# Designing an antibody Fv against a DUF2190 domain-containing protein

The target, a DUF2190 domain-containing protein: MLTNKRILVANYVAATAIASHQLVAYGDADDQIKTGTGTAGEKLLGASTDATAAIGERADVVLLGPTPVMYGGVVTRGDRIKADAQGRAVAAAEGDVSVGEALISGAVGDIGSVFIGR

The starting Fv, numbered sequentially along each chain: VH: QVQLQQSGPRLVRPSQTLSLTCAISGDSVTKDFAAWSWIRQSPSRGLEWLGRTYYYNQWTDDYAVSVKSRITVNPDTSRNQFTLQLNSVTPEDTALYYCARTGIDEYRIRHYFAYWGQGTLVTVSS VL: QSALTQPASVSGSPGQSITISCTGTSSDVGGLAFLSWYQQHPDKAPKVLLYEVSKRPSGVSSRFSGSKSGNTASLTISGLQAEDQADYHCSSVLKNNEEVFGGGTKLTVL

Backbone model:
Amino acid sequence: MLTNKRILVANYVAATAIASHQLVAYGDADDQIKTGTGTAGEKLLGASTDATAAIGERADVVLLGPTPVMYGGVVTRGDRIKADAQGRAVAAAEGDVSVGEALISGAVGDIGSVFIGR
Amino acid sequence: QVQLQQSGPRLVRPSQTLSLTCAISGDSVTKDFAAWSWIRQSPSRGLEWLGRTYYYNQWTDDYAVSVKSRITVNPDTSRNQFTLQLNSVTPEDTALYYCARTGIDEYRIRHYFAYWGQGTLVTVSS
Amino acid sequence: QSALTQPASVSGSPGQSITISCTGTSSDVGGLAFLSWYQQHPDKAPKVLLYEVSKRPSGVSSRFSGSKSGNTASLTISGLQAEDQADYHCSSVLKNNEEVFGGGTKLTVL
Repeated sequence: MLTNKRILVANYVAATAIASHQLVAYGDADDQIKTGTGTAGEKLLGASTDATAAIGERADVVLLGPTPVMYGGVVTRGDRIKADAQGRAVAAAEGDVSVGEALISGAVGDIGSVFIGR
Repeated sequence: QVQLQQSGPRLVRPSQTLSLTCAISGDSVTKDFAAWSWIRQSPSRGLEWLGRTYYYNQWTDDYAVSVKSRITVNPDTSRNQFTLQLNSVTPEDTALYYCARTGIDEYRIRHYFAYWGQGTLVTVSS
Repeated sequence: QSALTQPASVSGSPGQSITISCTGTSSDVGGLAFLSWYQQHPDKAPKVLLYEVSKRPSGVSSRFSGSKSGNTASLTISGLQAEDQADYHCSSVLKNNEEVFGGGTKLTVL
């Protein structure tokens, strides 16, 4: 059972430009984020909101809870989620580190819904 | 009301670049959640999707693996159109070329081709 | 050799129902959740009939219906009419974000 939308949100300094509804990873310094890239071993932090951020600006990041996320490929409800090279949600394979679980099905270019927080 | 009108040459020599234009009326190339594709049709291979462009943060492209090294799909917002560029063509690229736009929803690309251009028959021959 | 396989032809008489199949031939097609169907008359661009297996865009007759079971999707045309004589194509989004079309099925109305 999901609670209210976006249980925990915090803000961070953007080390790269942050798009709306994008998966983000830890940046190179404390208090920084960057666009998720799906690189092996990448530690995803969460998802940006509908707001964008330029380099050096602060971005809100959903750390826990359901939130809209851009899909980068075919995603089925219940799939574990990781980032692609553009910070979009794609199905994680077995053994991948994931950031959450897809709440709805969709395909490339859809804004879907992901429960962030694993 | 959305209409796609194609233009471009009908004859291209081998090794040259095939360039086609799809002019859009009734909507904007920048329409949210629209994706713009090129598709070709030949008797031997049927319908083949070649690639698409759509906007997320920046213009984003996906291309068929079979042509990925040779293809570019470009939006042109100032002229409300998008183009196909296919480099290094051979006679195997002879086909009827279509541009197409997907269906759309409030927050989604609907993954079907809702609007099609009239088609442009391109012959690749010396 | 497409990742989607269709029969080359089918036929039926006016008033009958016919079914055209579209089968995924590799794991790349997934479960066909994003499969669409197109009708193409001679010298015309394709026209969408169904998307996401069974959804009809506005303006498409309810005589056209779709279903799937396993890796096979089906287009059913009920109450067959002379103007239904055309080519029919299925299409799907692949796991690598490519689109693919089946080889097409020629429907003849006898």

Every structure and outcome here is a computer prediction, and nothing was measured.

## Around the CDR-H3 loop

Problem: Heavy-chain Ile109 touches target Gly109 and hydrogen-bonds through its backbone to target Asp110. Heavy-chain His111 touches target Ala107 and Val108, hydrogen-bonding to the Val108 backbone and Asp110. What follows from Ile109 to Leu and His111 to Phe?

Solution: The modelled interaction gets much weaker, and the mutant cannot be placed reliably. Phenylalanine lacks histidine's hydrogen-bonding nitrogens, a plausible cause, though either edit could be responsible.

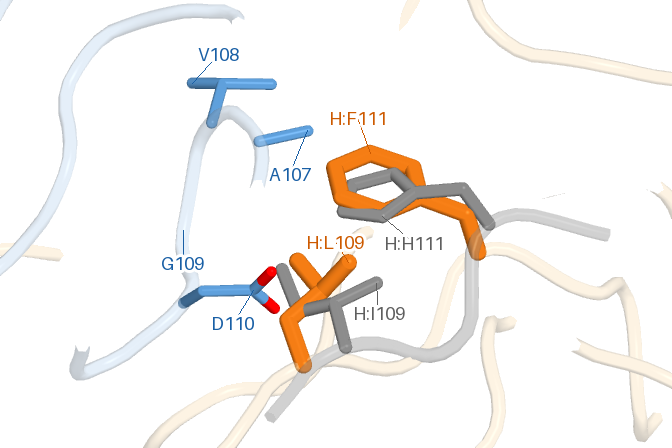
Heavy-chain His111 to Phe and Ile109 to Leu, with old side chains gray, new ones orange, and target Ala107 through Asp110 blue. Here and below, any dashes link polar atoms that lie close in one sampled model; a bond that most other predictions lack is treated as absent in the text.

Problem: Heavy-chain Tyr107 lies against target Ile111, their backbones hydrogen-bonded, and heavy-chain Arg108 forms a salt bridge with target Asp110. Light-chain Val93 grazes target Val74. How do heavy-chain Tyr107 to Arg, Arg108 to Leu and His111 to Phe fare with light-chain Val93 to Tyr?

Solution: The predicted interaction weakens sharply, leaving the binding arrangement uncertain. Removing both side chains that bond to target Asp110 probably contributes.

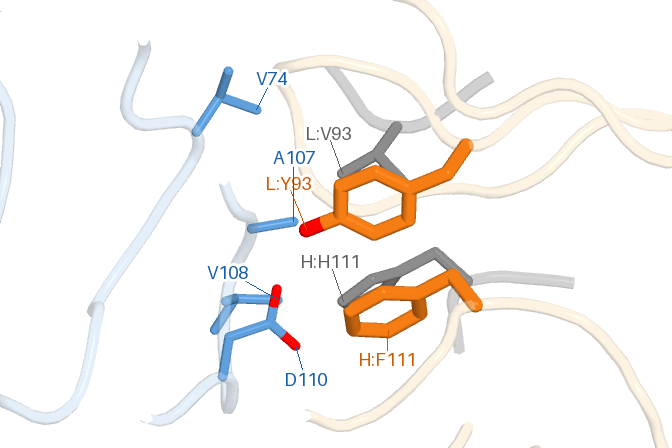
Heavy-chain His111 to Phe and light-chain Val93 to Tyr, with target Val74, Val108 and Asp110.

## CDR-H2 and the light-chain loops

Problem: Heavy-chain Tyr54 hydrogen-bonds to target Arg88. Heavy-chain Tyr56 touches target Ala19, Met70 and Arg88 and bonds to the Ser20 backbone. What about heavy-chain Tyr54 to Asn, Tyr56 to Asn, Tyr107 to Val and Ile109 to Val?

Solution: This mutant's modelled interaction is weaker. Both valines keep their backbone hydrogen bonds, but Asn54 loses steady contact and Asn56 retains only target Met70. Heavy-chain Asn57 also leaves target Ala19, and heavy-chain His111 loses its bond to target Val108. The smaller side chains likely cover too little surface.

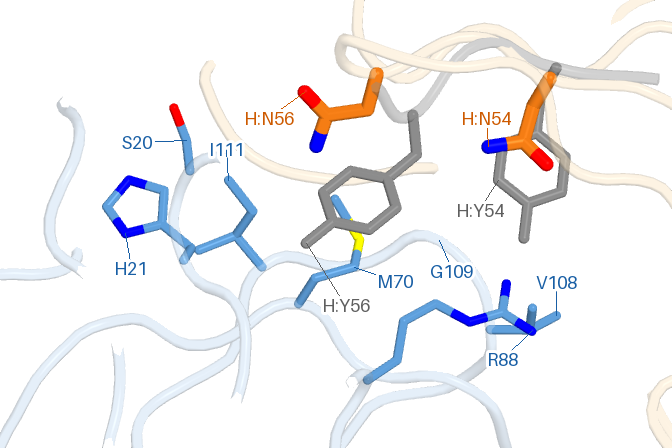
Heavy-chain Tyr56 to Asn and Tyr54 to Asn, with target Ser20, Met70 and Arg88.

Problem: Light-chain Phe34 rests on target Gly106 and Ala107. Light-chain Asn97 touches target Val108 and hydrogen-bonds to the Gly72 backbone. What if light-chain Phe34 to Gln and Asn97 to Arg join heavy-chain Tyr56 to Leu and Tyr107 to Val?

Solution: A far weaker interaction is predicted, with no dependable placement. Losing aromatic surface from several loops at once may be the cause.

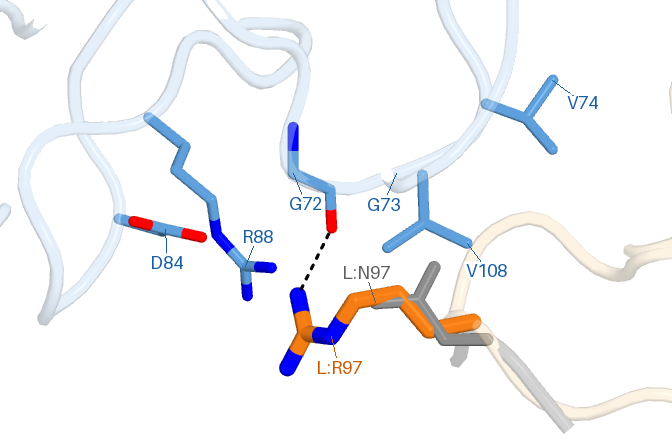
Light-chain Asn97 to Arg, with target Gly72, Asp84, Arg88 and Val108.

Problem: Heavy-chain Arg52 brushes target Val108, and heavy-chain Thr60 skims target Gln86 and Arg88. What comes of heavy-chain Arg52 to Tyr, Thr60 to Gln and Ile109 to Ala, plus light-chain Phe34 to Tyr?

Solution: Together they make the modelled interaction much weaker. The complex is too uncertain to show why, though alanine would offer target Gly109 less cover.

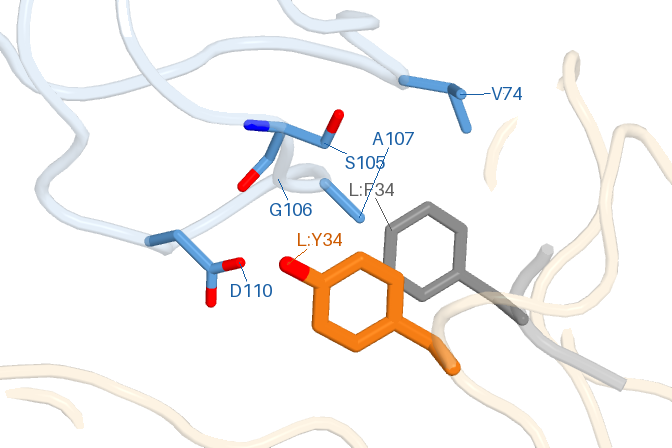
Light-chain Phe34 to Tyr, with target Ser105, Gly106 and Ala107.

Problem: What does heavy-chain Arg52 to Val do alone, at the edge of target Val108?

Solution: The computed interaction gets weaker. Valine makes no lasting target contact, but so faint a loss hardly explains the result. Arginine may help support neighboring loops.

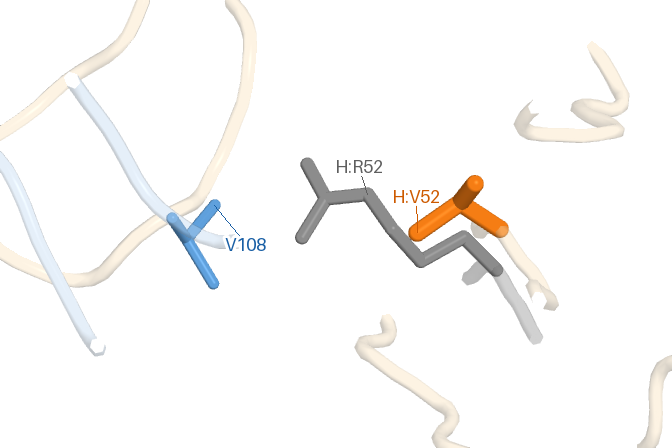
Heavy-chain Arg52 to Val, with target Val108.

Problem: How does the Fv respond to heavy-chain Tyr107 to Lys, at target Ile111, and light-chain Asn97 to Asp, at target Gly72 and Val108?

Solution: Its modelled interaction becomes far weaker, and no trustworthy arrangement emerges. Aspartate cannot donate a side-chain hydrogen bond to a backbone carbonyl, and lysine lacks a flat ring, so either could matter. The starting Fv remains the current lead.

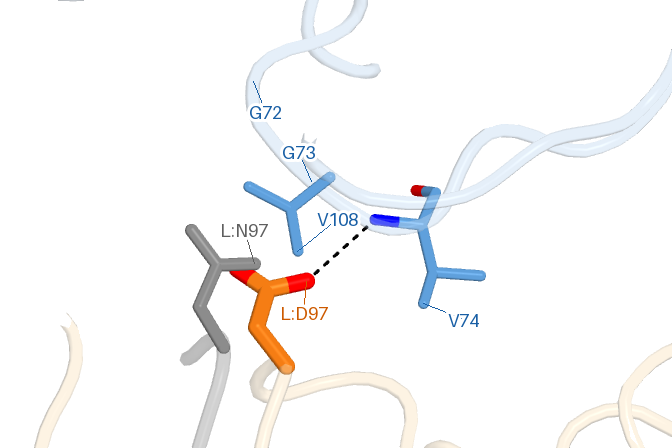
Light-chain Asn97 to Asp, with target Gly72 and Val108.

Problem: Heavy-chain Tyr54 hydrogen-bonds to target Arg88. What happens with Tyr54 to Phe, which removes its hydroxyl?

Solution: The modelled interaction gets stronger, and this mutant becomes the current lead. The ring gives up the bond and settles against target Val108 and Gly109. That largely nonpolar patch seems to offer more than the hydrogen bond does.

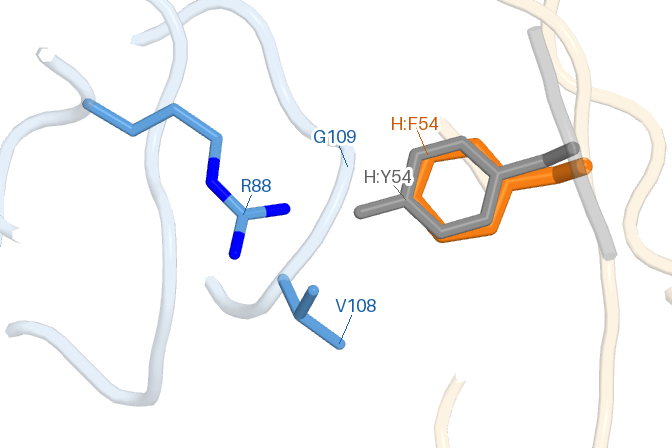
Heavy-chain Tyr54 to Phe, with target Arg88, Val108 and Gly109.

Problem: In the current lead, heavy-chain Tyr56 touches target Met70 and Ile111, while heavy-chain Gln58 has no stable target partner. What about heavy-chain Arg52 to Tyr, Tyr56 to Trp and Gln58 to His, with light-chain Asn97 to Asp?

Solution: The prediction is a much weaker interaction of uncertain geometry. Tryptophan may crowd the site, or aspartate may forfeit the bond to target Gly72.

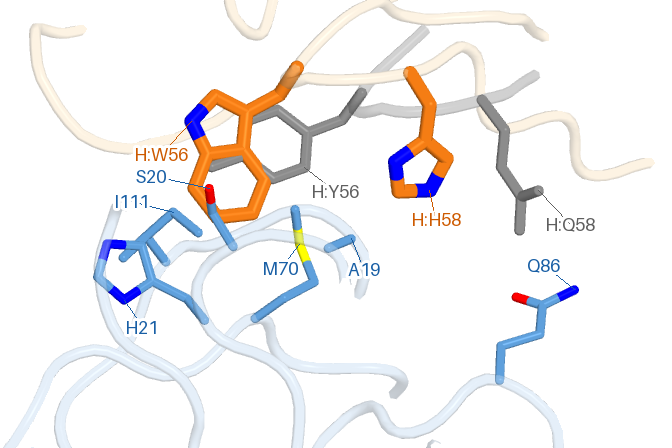
Heavy-chain Tyr56 to Trp and Gln58 to His, with target Ala19, Met70 and Ile111.

## The heavy-chain loops at target Ala19 and Ile111

Problem: Heavy-chain Asn57 touches target Ala19, heavy-chain Tyr107 now reaches target Leu2, and light-chain Gly31 makes no regular contact. What follows heavy-chain Asn57 to Tyr, Tyr107 to Gly and Ile109 to Ser, plus light-chain Gly31 to Ala?

Solution: The interaction weakens in the model. Tyr57 keeps target Ala19, but Gly107 disengages and Ser109 only grazes target Asp110. Heavy-chain Arg108 loses its packing against that aspartate, and heavy-chain His111 releases target Val108, suggesting that a more flexible CDR-H3 slips.

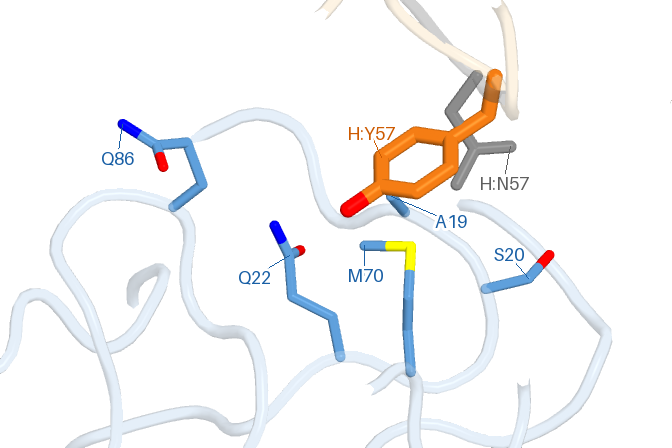
Heavy-chain Asn57 to Tyr, with target Ala19, Ser20 and Met70.

Problem: Heavy-chain Phe54 covers target Val108 and Gly109. How does Phe54 to Gly fare alongside heavy-chain Arg52 to Gln, Tyr56 to Phe and Tyr107 to Phe?

Solution: Against the current lead, the modelled interaction is far weaker, with no reliable fit. Losing the Phe54 ring and Arg52 are plausible causes, since single edits show both positions to be sensitive.

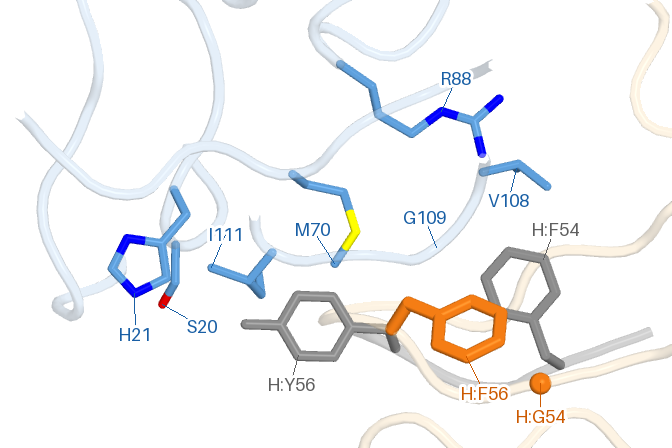
Heavy-chain Tyr56 to Phe and Phe54 to Gly, with target Met70, Val108, Gly109 and Ile111.

Problem: Heavy-chain Phe33 leans on target Ile111, and heavy-chain Asn57 on target Ala19. What do Phe33 to Tyr and Asn57 to Phe bring?

Solution: They give a weaker computed interaction. Tyr33 still meets target Ile111, and Phe57 spreads across target Ala17, Ile18 and Ala19, so the contacts do not explain the decline.

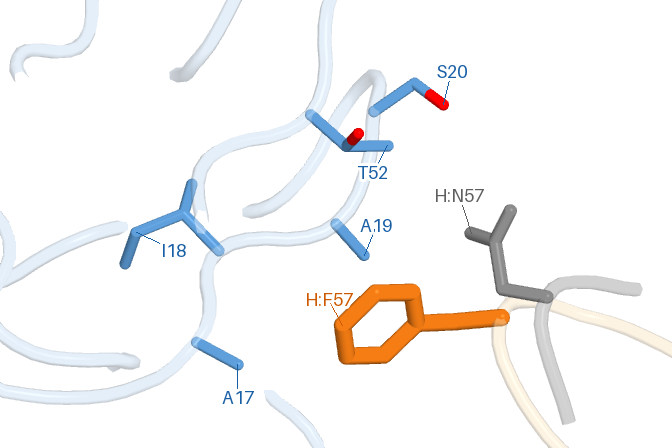
Heavy-chain Asn57 to Phe, with target Ala17, Ile18 and Ala19.

Problem: Heavy-chain Tyr56 meets target Met70 and Ile111, and heavy-chain Asn57 meets target Ala19. Light-chain Ala33 lacks steady contact, and light-chain Val93 skims target Val74. What about Tyr56 to Phe, Asn57 to Gln, Ala33 to Leu and Val93 to Ile?

Solution: A stronger modelled interaction makes this mutant the current lead. Phe56 keeps the same partners, while Gln57 adds contact with target Ser20 and a hydrogen bond to its backbone. Leu33 brushes target Thr76 and Ser105, and Ile93 rests on target Ala107. Longer side chains probably close small gaps, though no single edit can be credited.

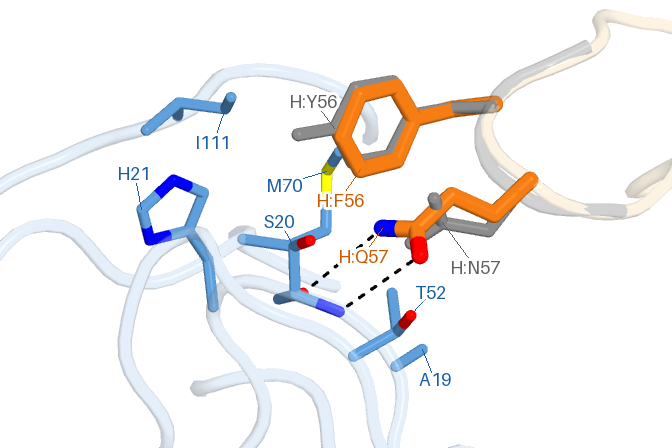
Heavy-chain Tyr56 to Phe and Asn57 to Gln, with target Ala19, Ser20, Met70 and Ile111.

## CDR-H1, CDR-L3 and CDR-H3

Problem: What results from heavy-chain Phe33 to Val, at target Ile111, with light-chain Asn97 to Ile, at target Gly72 and Val108?

Solution: The predicted interaction gets much weaker, and the Fv's position becomes doubtful. Valine has less reach than the ring and isoleucine's side chain cannot hydrogen-bond, so both anchors may be lost.

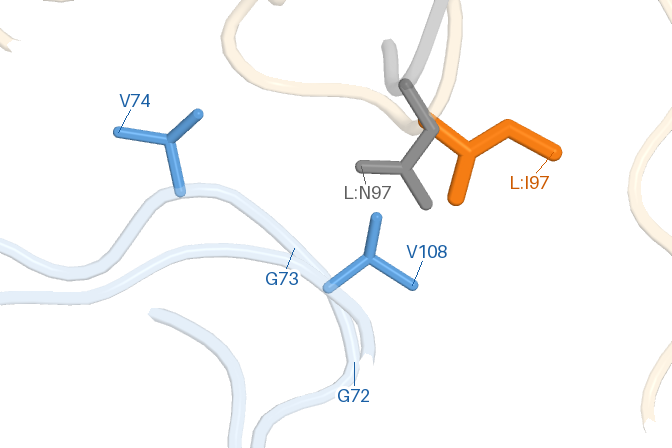
Light-chain Asn97 to Ile, with target Gly72, Val74 and Val108.

Problem: Heavy-chain Ile104 and Asp105 make no persistent contact with the target. What is the effect of Ile104 to Gly and Asp105 to Ser?

Solution: The modelled interaction grows stronger, and both edits join the current lead. Neither new residue engages the target, while heavy-chain Phe54 and His111 lose contact with target Val108 and Ala107, respectively. Contacts leave the gain unexplained, though smaller side chains might relax CDR-H3.

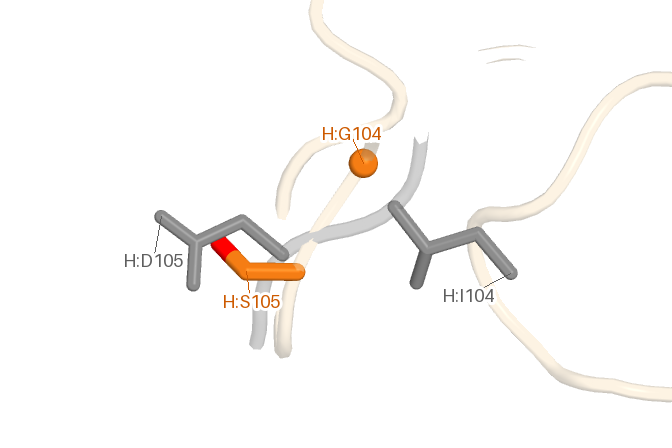
Heavy-chain Ile104 to Gly and Asp105 to Ser, with no target residue near enough to draw.

## The whole interface

This last mutant is the best overall, with a confidently modelled interface and a far stronger predicted interaction than the starting Fv. It carries heavy-chain Tyr54 to Phe, Tyr56 to Phe, Asn57 to Gln, Ile104 to Gly and Asp105 to Ser, plus light-chain Ala33 to Leu and Val93 to Ile.

Its sequence: VH: QVQLQQSGPRLVRPSQTLSLTCAISGDSVTKDFAAWSWIRQSPSRGLEWLGRTFYFQQWTDDYAVSVKSRITVNPDTSRNQFTLQLNSVTPEDTALYYCARTGGSEYRIRHYFAYWGQGTLVTVSS VL: QSALTQPASVSGSPGQSITISCTGTSSDVGGLLFLSWYQQHPDKAPKVLLYEVSKRPSGVSSRFSGSKSGNTASLTISGLQAEDQADYHCSSILKNNEEVFGGGTKLTVL

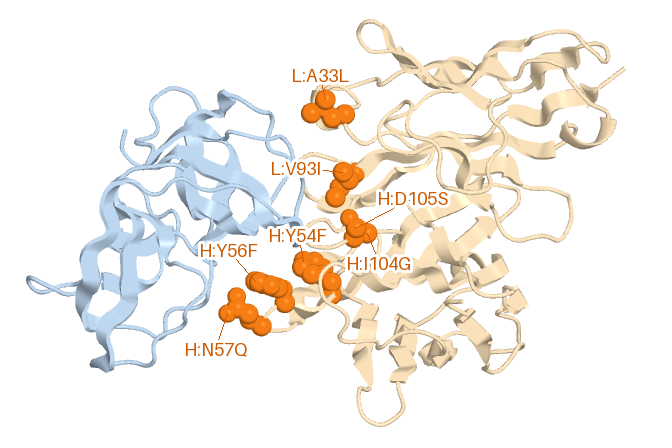
The final complex, with the target pale blue, the binder pale orange and the changed side chains as orange spheres.

The predictions favor a binder that grips target Gly106 through Ile111. In CDR-H3, that means substantial side chains at heavy-chain Tyr107 and Ile109, a positive Arg108 facing target Asp110, and a hydrogen-bonding His111 at the backbone of target Val108.

Around this core, they favor nonpolar rings at heavy-chain 33, 54 and 56 and light-chain 34, with the clearest evidence at 54. Amides at heavy-chain 57 and light-chain 97 bond to the target backbone. Larger aliphatic residues at light-chain 33 and 93, and small ones at heavy-chain 104 and 105, are favored as parts of combined edits.

The predictions argue against replacing heavy-chain Arg52, despite its faint contact. They also disfavor stripping away interface rings, shrinking heavy-chain Ile109, or replacing heavy-chain His111 or light-chain Asn97, though these warnings rest on mutants with several edits.